# Nanobody mutants against ribosomal protein S7

The target is 40S ribosomal protein S7 from Parabasalia, a component of the small ribosomal subunit; the sequence used may cover only one domain. The site is a mostly helical surface on which nonpolar residues lie among acidic and basic ones. All structures and binding outcomes here are predicted, and none is measured.

Target sequence: MVGLFEMERIQKKGETTPLEQSIATILNEIQAGSEEGMKKALTNLKITGVKEVSDNGLKVVIVSVPYKQIAAYRAIQGFLVPELEKKVENSQVVIVGKRRAFPKEPVRNRRYVAIRPTGRTLRAVNESLLDDVVYPTAIVGKRIHYDLKGGQTTHVILDQHDRTRVEERLAGFALAYNRLTGIRTVFEVADH

Starting nanobody: QVQLQESGGGLVQPGGSLRLSCSASGSISRFLSLGWYRQALGKQRELVANIFILDLPVYIDSVKGRFTISRDNAKNMVYLQMNSLKPEDTAVYFCNAKELDGLYSSDMTNYWGQGTQVTVSS

Predicted structure:
Amino acid sequence: MVGLFEMERIQKKGETTPLEQSIATILNEIQAGSEEGMKKALTNLKITGVKEVSDNGLKVVIVSVPYKQIAAYRAIQGFLVPELEKKVENSQVVIVGKRRAFPKEPVRNRRYVAIRPTGRTLRAVNESLLDDVVYPTAIVGKRIHYDLKGGQTTHVILDQHDRTRVEERLAGFALAYNRLTGIRTVFEVADH
Amino acid sequence: QVQLQESGGGLVQPGGSLRLSCSASGSISRFLSLGWYRQALGKQRELVANIFILDLPVYIDSVKGRFTISRDNAKNMVYLQMNSLKPEDTAVYFCNAKELDGLYSSDMTNYWGQGTQVTVSS
Repeated sequence: MVGLFEMERIQKKGETTPLEQSIATILNEIQAGSEEGMKKALTNLKITGVKEVSDNGLKVVIVSVPYKQIAAYRAIQGFLVPELEKKVENSQVVIVGKRRAFPKEPVRNRRYVAIRPTGRTLRAVNESLLDDVVYPTAIVGKRIHYDLKGGQTTHVILDQHDRTRVEERLAGFALAYNRLTGIRTVFEVADH
Repeated sequence: QVQLQESGGGLVQPGGSLRLSCSASGSISRFLSLGWYRQALGKQRELVANIFILDLPVYIDSVKGRFTISRDNAKNMVYLQMNSLKPEDTAVYFCNAKELDGLYSSDMTNYWGQGTQVTVSS
């Protein structure tokens, strides 16, 4: 009987990864060391997956959580993210909700290729993921730059009130969002 | 800095009721936890009841079923309804609030009121 507590924390079909098991263990340790109220807040919170992305010495750990639990995570995220970052070495941590991108499997029906599960649904998911990545920082603007070869870069402008706290996280936000969506993004803080 | 002010303490007979109020000088919606502690003569201060974010109440065993904690964010008030009071509930009751120090910090600041005396006569 190995890892029963880690399996209880992880809500995922299929085999769990060592990274997912590590994050589950860390969450259980944070819960055990917390006061009773925080213990209750962490009870029944699950993770659905963990991804790691690295670029030139920058490392970001992306923790996916059930969509229905996003509000509960956001309520404690101000405490939880710093505690996670203390235990994962040299890594920024972001918490995102797992959204149902529907359908996950290609539909090999000529009618369905064009009609329903289109970019509007994917666009809405990507916008929600963007909000999750930067939470609790506010997005105050977006600009999209297109190049002649069909490439595009999204410029996301964040609230200047958080400049000092957020400036060193911008590259991590970009790395996480690119890993989640494939969209090339640059994060900036508003000048005024 | 937030200031907390308790009221509603006093002398009451065993089996009686009191309602403690705690008024905050600013918005209470930002606090990670709001609650009540008590300190009896010659004893250490102990938790009585907290409301954590998401309105999750916590009570010590000796007061469960008798005490009810609540809050009113619009009025910046925290309440402790104390029913079926016993002599062992006699103590100074303190209002407490905890907030995170910053956007990406898990360090906390505690705010305390001056305390209000509750005496259950025997």

Residues are numbered sequentially along each chain, not by an antibody scheme. Mutations are always in the binder, and each mutant is made from and compared with the best design so far, initially the starting nanobody.

## 1. S106W

Binder S106, in CDR3, lies against target F79 and E83 and hydrogen-bonds to E83 and K86. By the model's reckoning, S106W is a weaker binder than the starting design. The mutant cannot be placed reliably on the target, so its contacts are unknown. Tryptophan removes the hydroxyl and is probably too bulky for this polar spot.

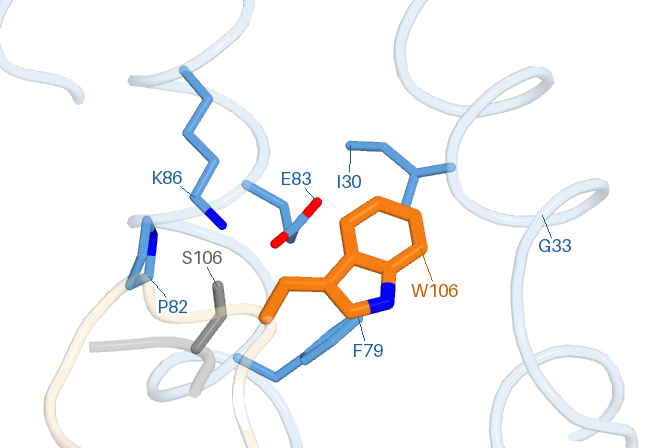
S106W overlaid on the earlier pose near target F79, E83 and K86, with the old side chain gray, the new one orange and target residues blue. Throughout, dashed lines are the polar contacts of just the one model drawn; the text counts only contacts that most of the models share.

## 2. F52I/K98Y

In CDR2, F52 rests on target G37 and M38, while K98 in CDR3 forms a salt bridge with target E35. Following F52I/K98Y, the binder is expected to bind less tightly. No dependable binding geometry emerges. The pair removes both an aromatic face and the charge that complements E35, and either loss could be responsible.

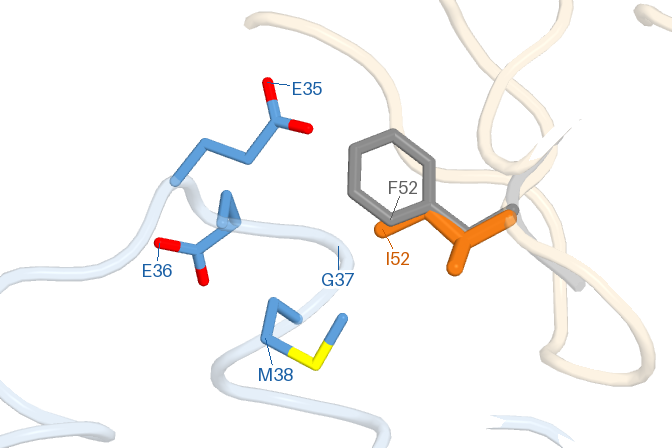
F52I overlaid on the earlier pose, with target E35, E36, G37 and M38.

## 3. G102Y/D107E

In CDR3, G102 only grazes target R165, and D107 has no consistent partner on the target. G102Y/D107E renders the binder less potent in the prediction. Its placement becomes uncertain, which the sparse original contacts do not explain. Glycine may permit a loop shape that tyrosine disfavors, although the longer acid at 107 could also matter.

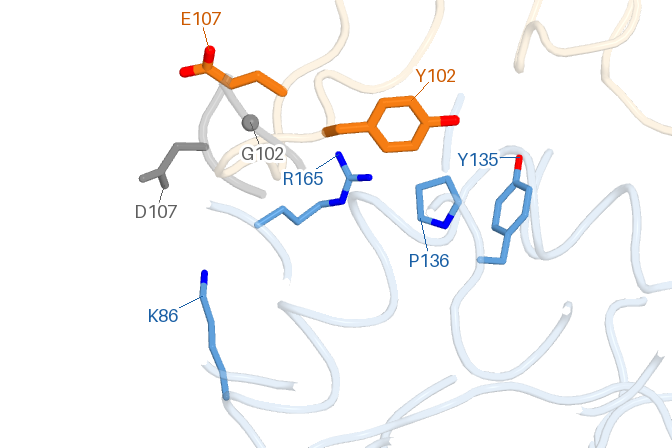
G102Y/D107E with target K86, Y135, P136 and R165.

## 4. L56N/G102W

L56, in CDR2, contacts target K40 and A41, and G102 sits at the fringe of target R165. The L56N/G102W mutant is dropped, with worse predicted binding. The model does not settle on a complex. Asparagine gives up a nonpolar contact and tryptophan may crowd or stiffen CDR3, but the two effects cannot be separated.

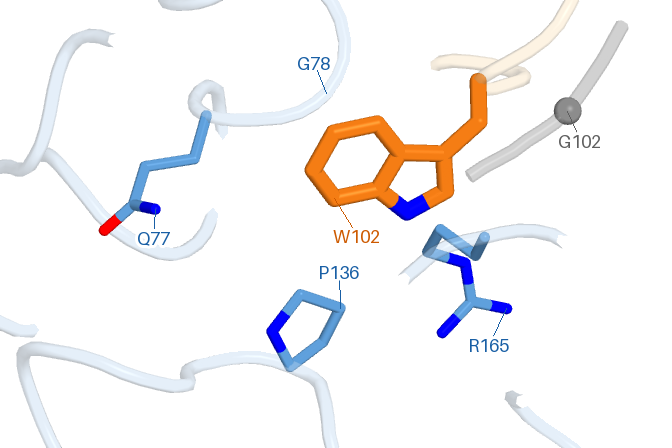
G102W with target Q77, G78, P136 and R165.

## 5. S105R

S105, in CDR3, makes only glancing contact with target G78 and P82. The model rates S105R a weaker binder than the best design so far. It yields no trustworthy pose from which to read a cause. A long cationic side chain may lack room here, or may be repelled by target R165.

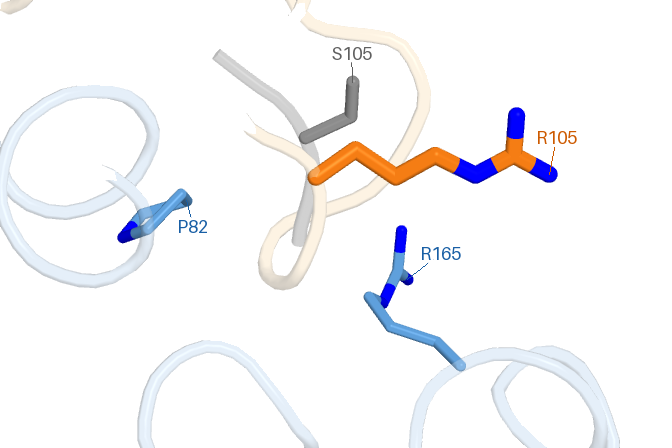
S105R with target P82 and R165.

## 6. V58Q/S106I

V58, in CDR2, leans on target E36 and K40, and S106 hydrogen-bonds to target E83 and K86. After V58Q/S106I, binding is predicted to be less tight. The binder's position is unresolved. Isoleucine cannot make the serine's side-chain hydrogen bonds, a plausible cost, but glutamine also replaces a compact nonpolar group with a flexible polar one.

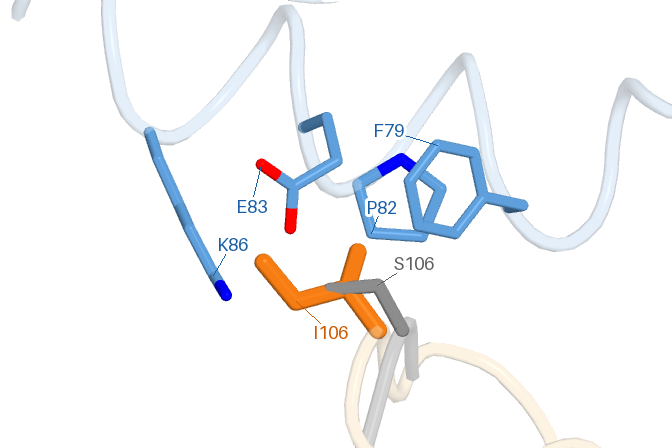
S106I overlaid on the earlier pose, with target F79, P82, E83 and K86.

## 7. L32V

L32, in CDR1, touches target M38. L32V lowers the binder's computed potency. No well-defined complex results. Valine is also hydrophobic but one carbon shorter, which suggests that this position needs enough reach to meet the methionine.

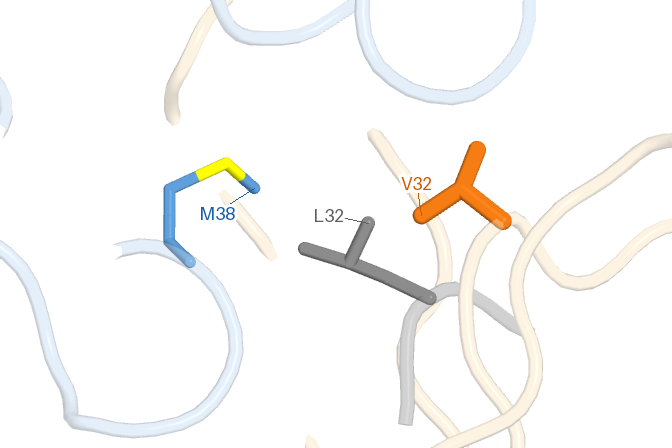
L32V with target M38.

## 8. S106I/D107S

S106 meets target F79, E83 and K86, whereas its neighbor D107 makes no lasting target contact. The S106I/D107S mutant is set aside, as it is predicted to bind worse. Its docking is unreliable. Isoleucine at 106 has now fared poorly with two different partner mutations, which points toward the lost hydroxyl without isolating it.

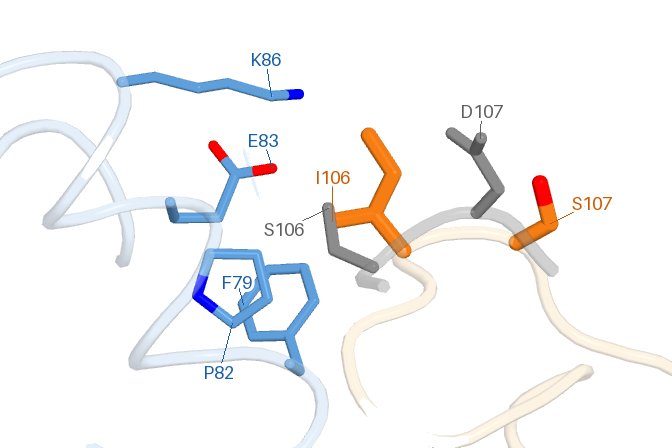
S106I/D107S with target F79, P82, E83 and K86.

## 9. S106N

This mutation changes only S106, the hydrogen-bonding partner of target E83 and K86. According to the model, S106N is a weaker binder than the best design so far. The mutant has no firmly predicted pose. Asparagine can both donate and accept hydrogen bonds, so polarity alone appears insufficient; serine's small size and hydroxyl placement probably matter too.

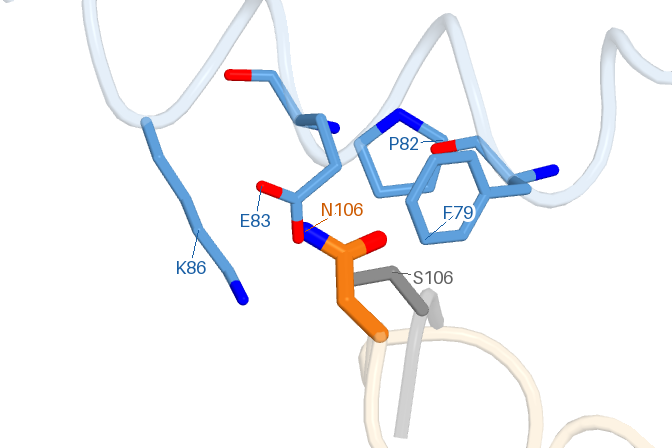
S106N overlaid on the earlier pose, with target F79, P82, E83 and K86.

## 10. V58T/G102E

V58 lies against target E36 and K40, and G102 brushes target R165. With V58T/G102E, the binder is expected to hold the target less tightly. The model cannot position it with confidence, so nothing supports a salt bridge from the glutamate to R165. Every replacement of G102 so far accompanies a loss, consistent with a need for flexibility, but each comes with a second mutation.

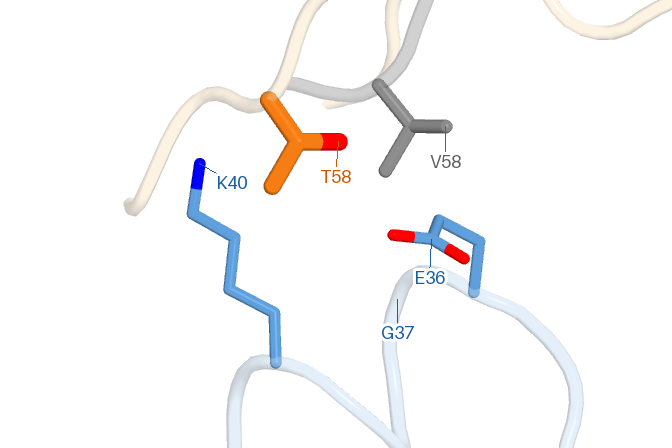
V58T with target E36, G37 and K40.

## 11. F52V/S106K

F52 covers target G37 and M38, and S106 links target E83 and K86. F52V/S106K makes the binder less potent in the model. The arrangement of the complex is uncertain. Valine offers much less surface than phenylalanine, and lysine, though complementary to E83, would bring a like charge close to K86. Either could account for the result.

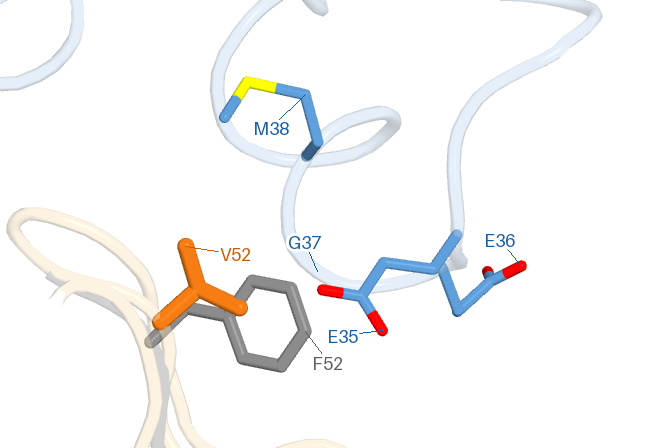
F52V overlaid on the earlier pose, with target E35, E36, G37 and M38.

## 12. L32F/L103T

L32 contacts only target M38, while L103, in CDR3, lies against target P136, D162 and R165. The L32F/L103T mutant is kept, with far better predicted binding, and becomes the best design so far.

F32 reaches target I76 and F79 as well as M38, whereas T103 retains only R165. The pose also shifts. Binder Y37 gains a hydrogen bond to target E35, binder L47 meets target E36, and binder F52 meets target I76. Binder F52, L54 and L56 lose their contacts with target G37, A72 and A41, respectively.

The larger ring at 32 plausibly fills a hydrophobic patch between the target's helices, in keeping with the poor result for the smaller valine. The smaller threonine may also let the binder reseat, however, so neither mutation can take sole credit.

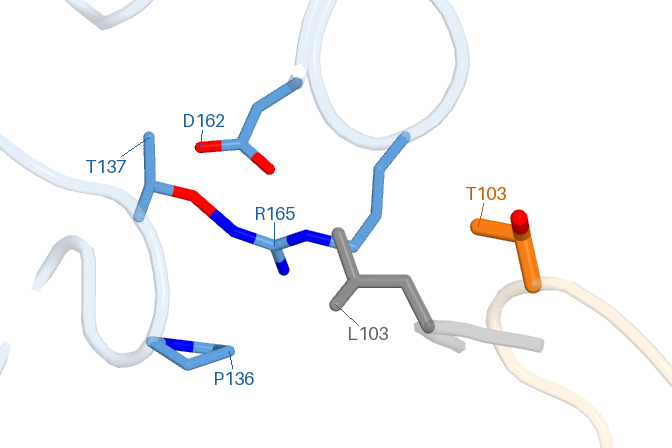
L103T with target P136, T137, D162 and R165.

## 13. L54Y/L100N

In the shifted pose, L54 of CDR2 rests on target R74, and L100 of CDR3 lies over target G78 and F79. By the model's estimate, L54Y/L100N is a far weaker binder than the L32F/L103T design. Y54 contacts target A71, R74 and Y135 and hydrogen-bonds to Y135. N100 hydrogen-bonds to the backbone of G78 but loses the leucine's nonpolar contacts. The new bonds may not repay the uncovering of F79, though the tyrosine could carry a cost of its own.

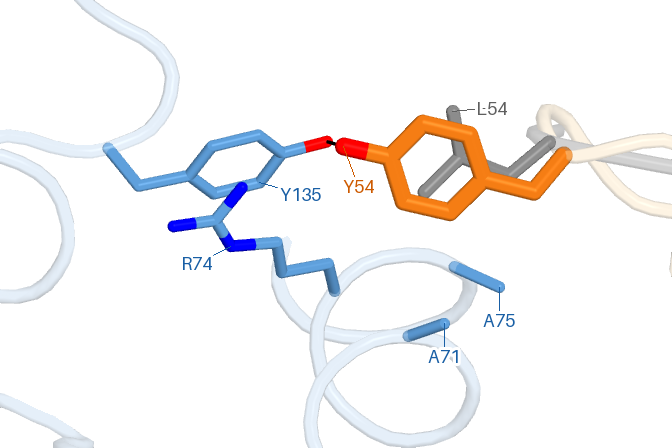
L54Y with target A71, R74, A75 and Y135.

## 14. I53R

I53, in CDR2, sits against target A75. Following I53R, the binder is predicted to bind more tightly, and the mutation is carried forward with L32F/L103T. R53 keeps the A75 contact and adds a backbone-to-backbone hydrogen bond with that residue. Binder F52 regains target G37 and also reaches A75. No salt bridge to the arginine appears, so the benefit may come from better seating of CDR2, perhaps because an unbranched side chain leaves the backbone freer to adjust.

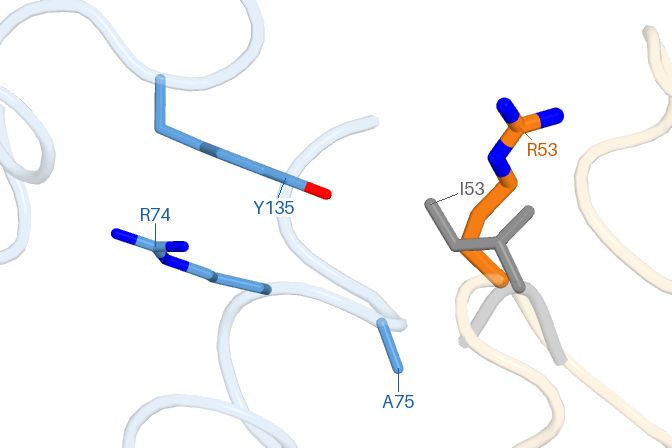
I53R with target R74, A75 and Y135.

## 15. N50Y/Y104H

N50, in CDR2, only skims target G37, while Y104, in CDR3, lies against target R165 and R169. N50Y/Y104H reduces predicted potency relative to the best design so far, and is not retained. Y50 makes only marginal contact with target E35 and G37. H104 leaves both arginines, touching target P82 and hydrogen-bonding to E85 instead. Tyrosine's electron-rich ring generally suits arginine neighbors, so losing those contacts is a likely cost, although N50Y is not tested separately.

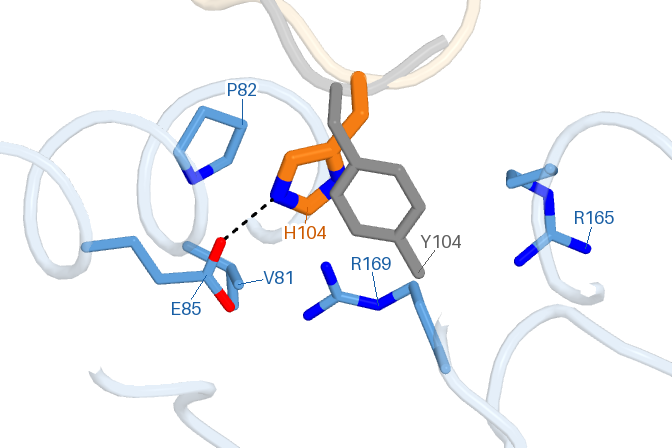
Y104H with target P82, E85, R165 and R169.

## 16. L54Y

L54, which contacts target R74, is now mutated alone in the design carrying R53. The L54Y mutant is dropped, since its computed binding is worse. Y54 touches target R74, A75 and Y135 and again hydrogen-bonds to Y135, but the backbone bond between binder R53 and target A75 disappears. The larger ring probably disturbs the seating of CDR2. The steeper decline with L54Y/L100N suggests that L100N adds a penalty, although the two mutants have different parents.

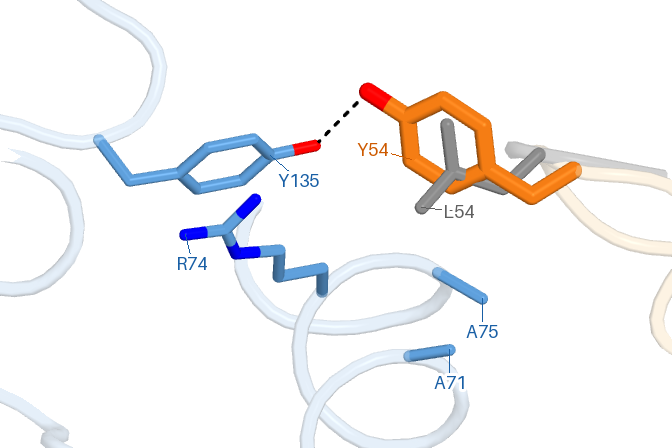
L54Y with target A71, R74, A75 and Y135.

## Final design and target preferences

The best design overall is L32F/I53R/L103T. It is predicted to bind far better than the starting nanobody, and its interface is modelled with confidence.

Final sequence: QVQLQESGGGLVQPGGSLRLSCSASGSISRFFSLGWYRQALGKQRELVANIFRLDLPVYIDSVKGRFTISRDNAKNMVYLQMNSLKPEDTAVYFCNAKELDGTYSSDMTNYWGQGTQVTVSS

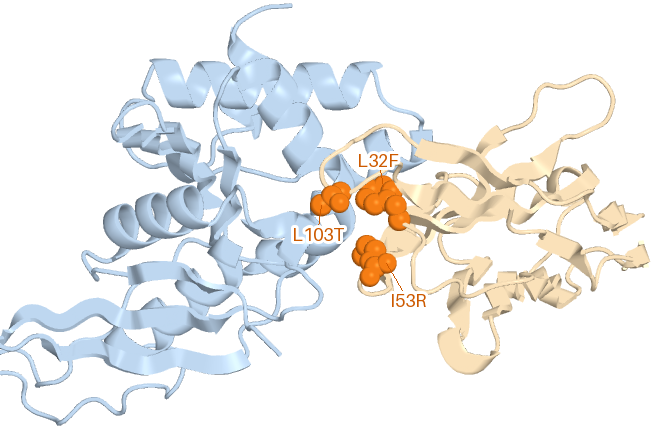
The final complex, with the target pale blue, the binder pale orange and the side chains that differ from the start shown as orange spheres.

The predictions favor broad hydrophobic coverage of target M38, I76 and F79. Aromatic rings at binder positions 32 and 52 supply much of it, with L100 and M108 also covering F79. The F32 gain is seen only alongside the smaller T103. In CDR2, they favor arginine over isoleucine at 53, with its backbone bonded to target A75, and leucine over tyrosine at 54.

Around this core, the favored design matches the target's charged residues. Binder S106 offers a small hydroxyl to E83 and K86, and binder Y104 lays a ring against R165 and R169. Binder K98 pairs with target E35, and framework D61 with target K40, although neither salt bridge is tested in isolation.

The predictions argue against shortening residue 32, placing arginine at 105 or replacing S106 with larger side chains. On the weaker evidence of double mutants, they also disfavor shrinking F52, replacing G102 or Y104, and making L56, V58 or L100 polar. An added hydrogen bond does not ensure better predicted binding here when it comes at the expense of existing nonpolar or backbone contacts.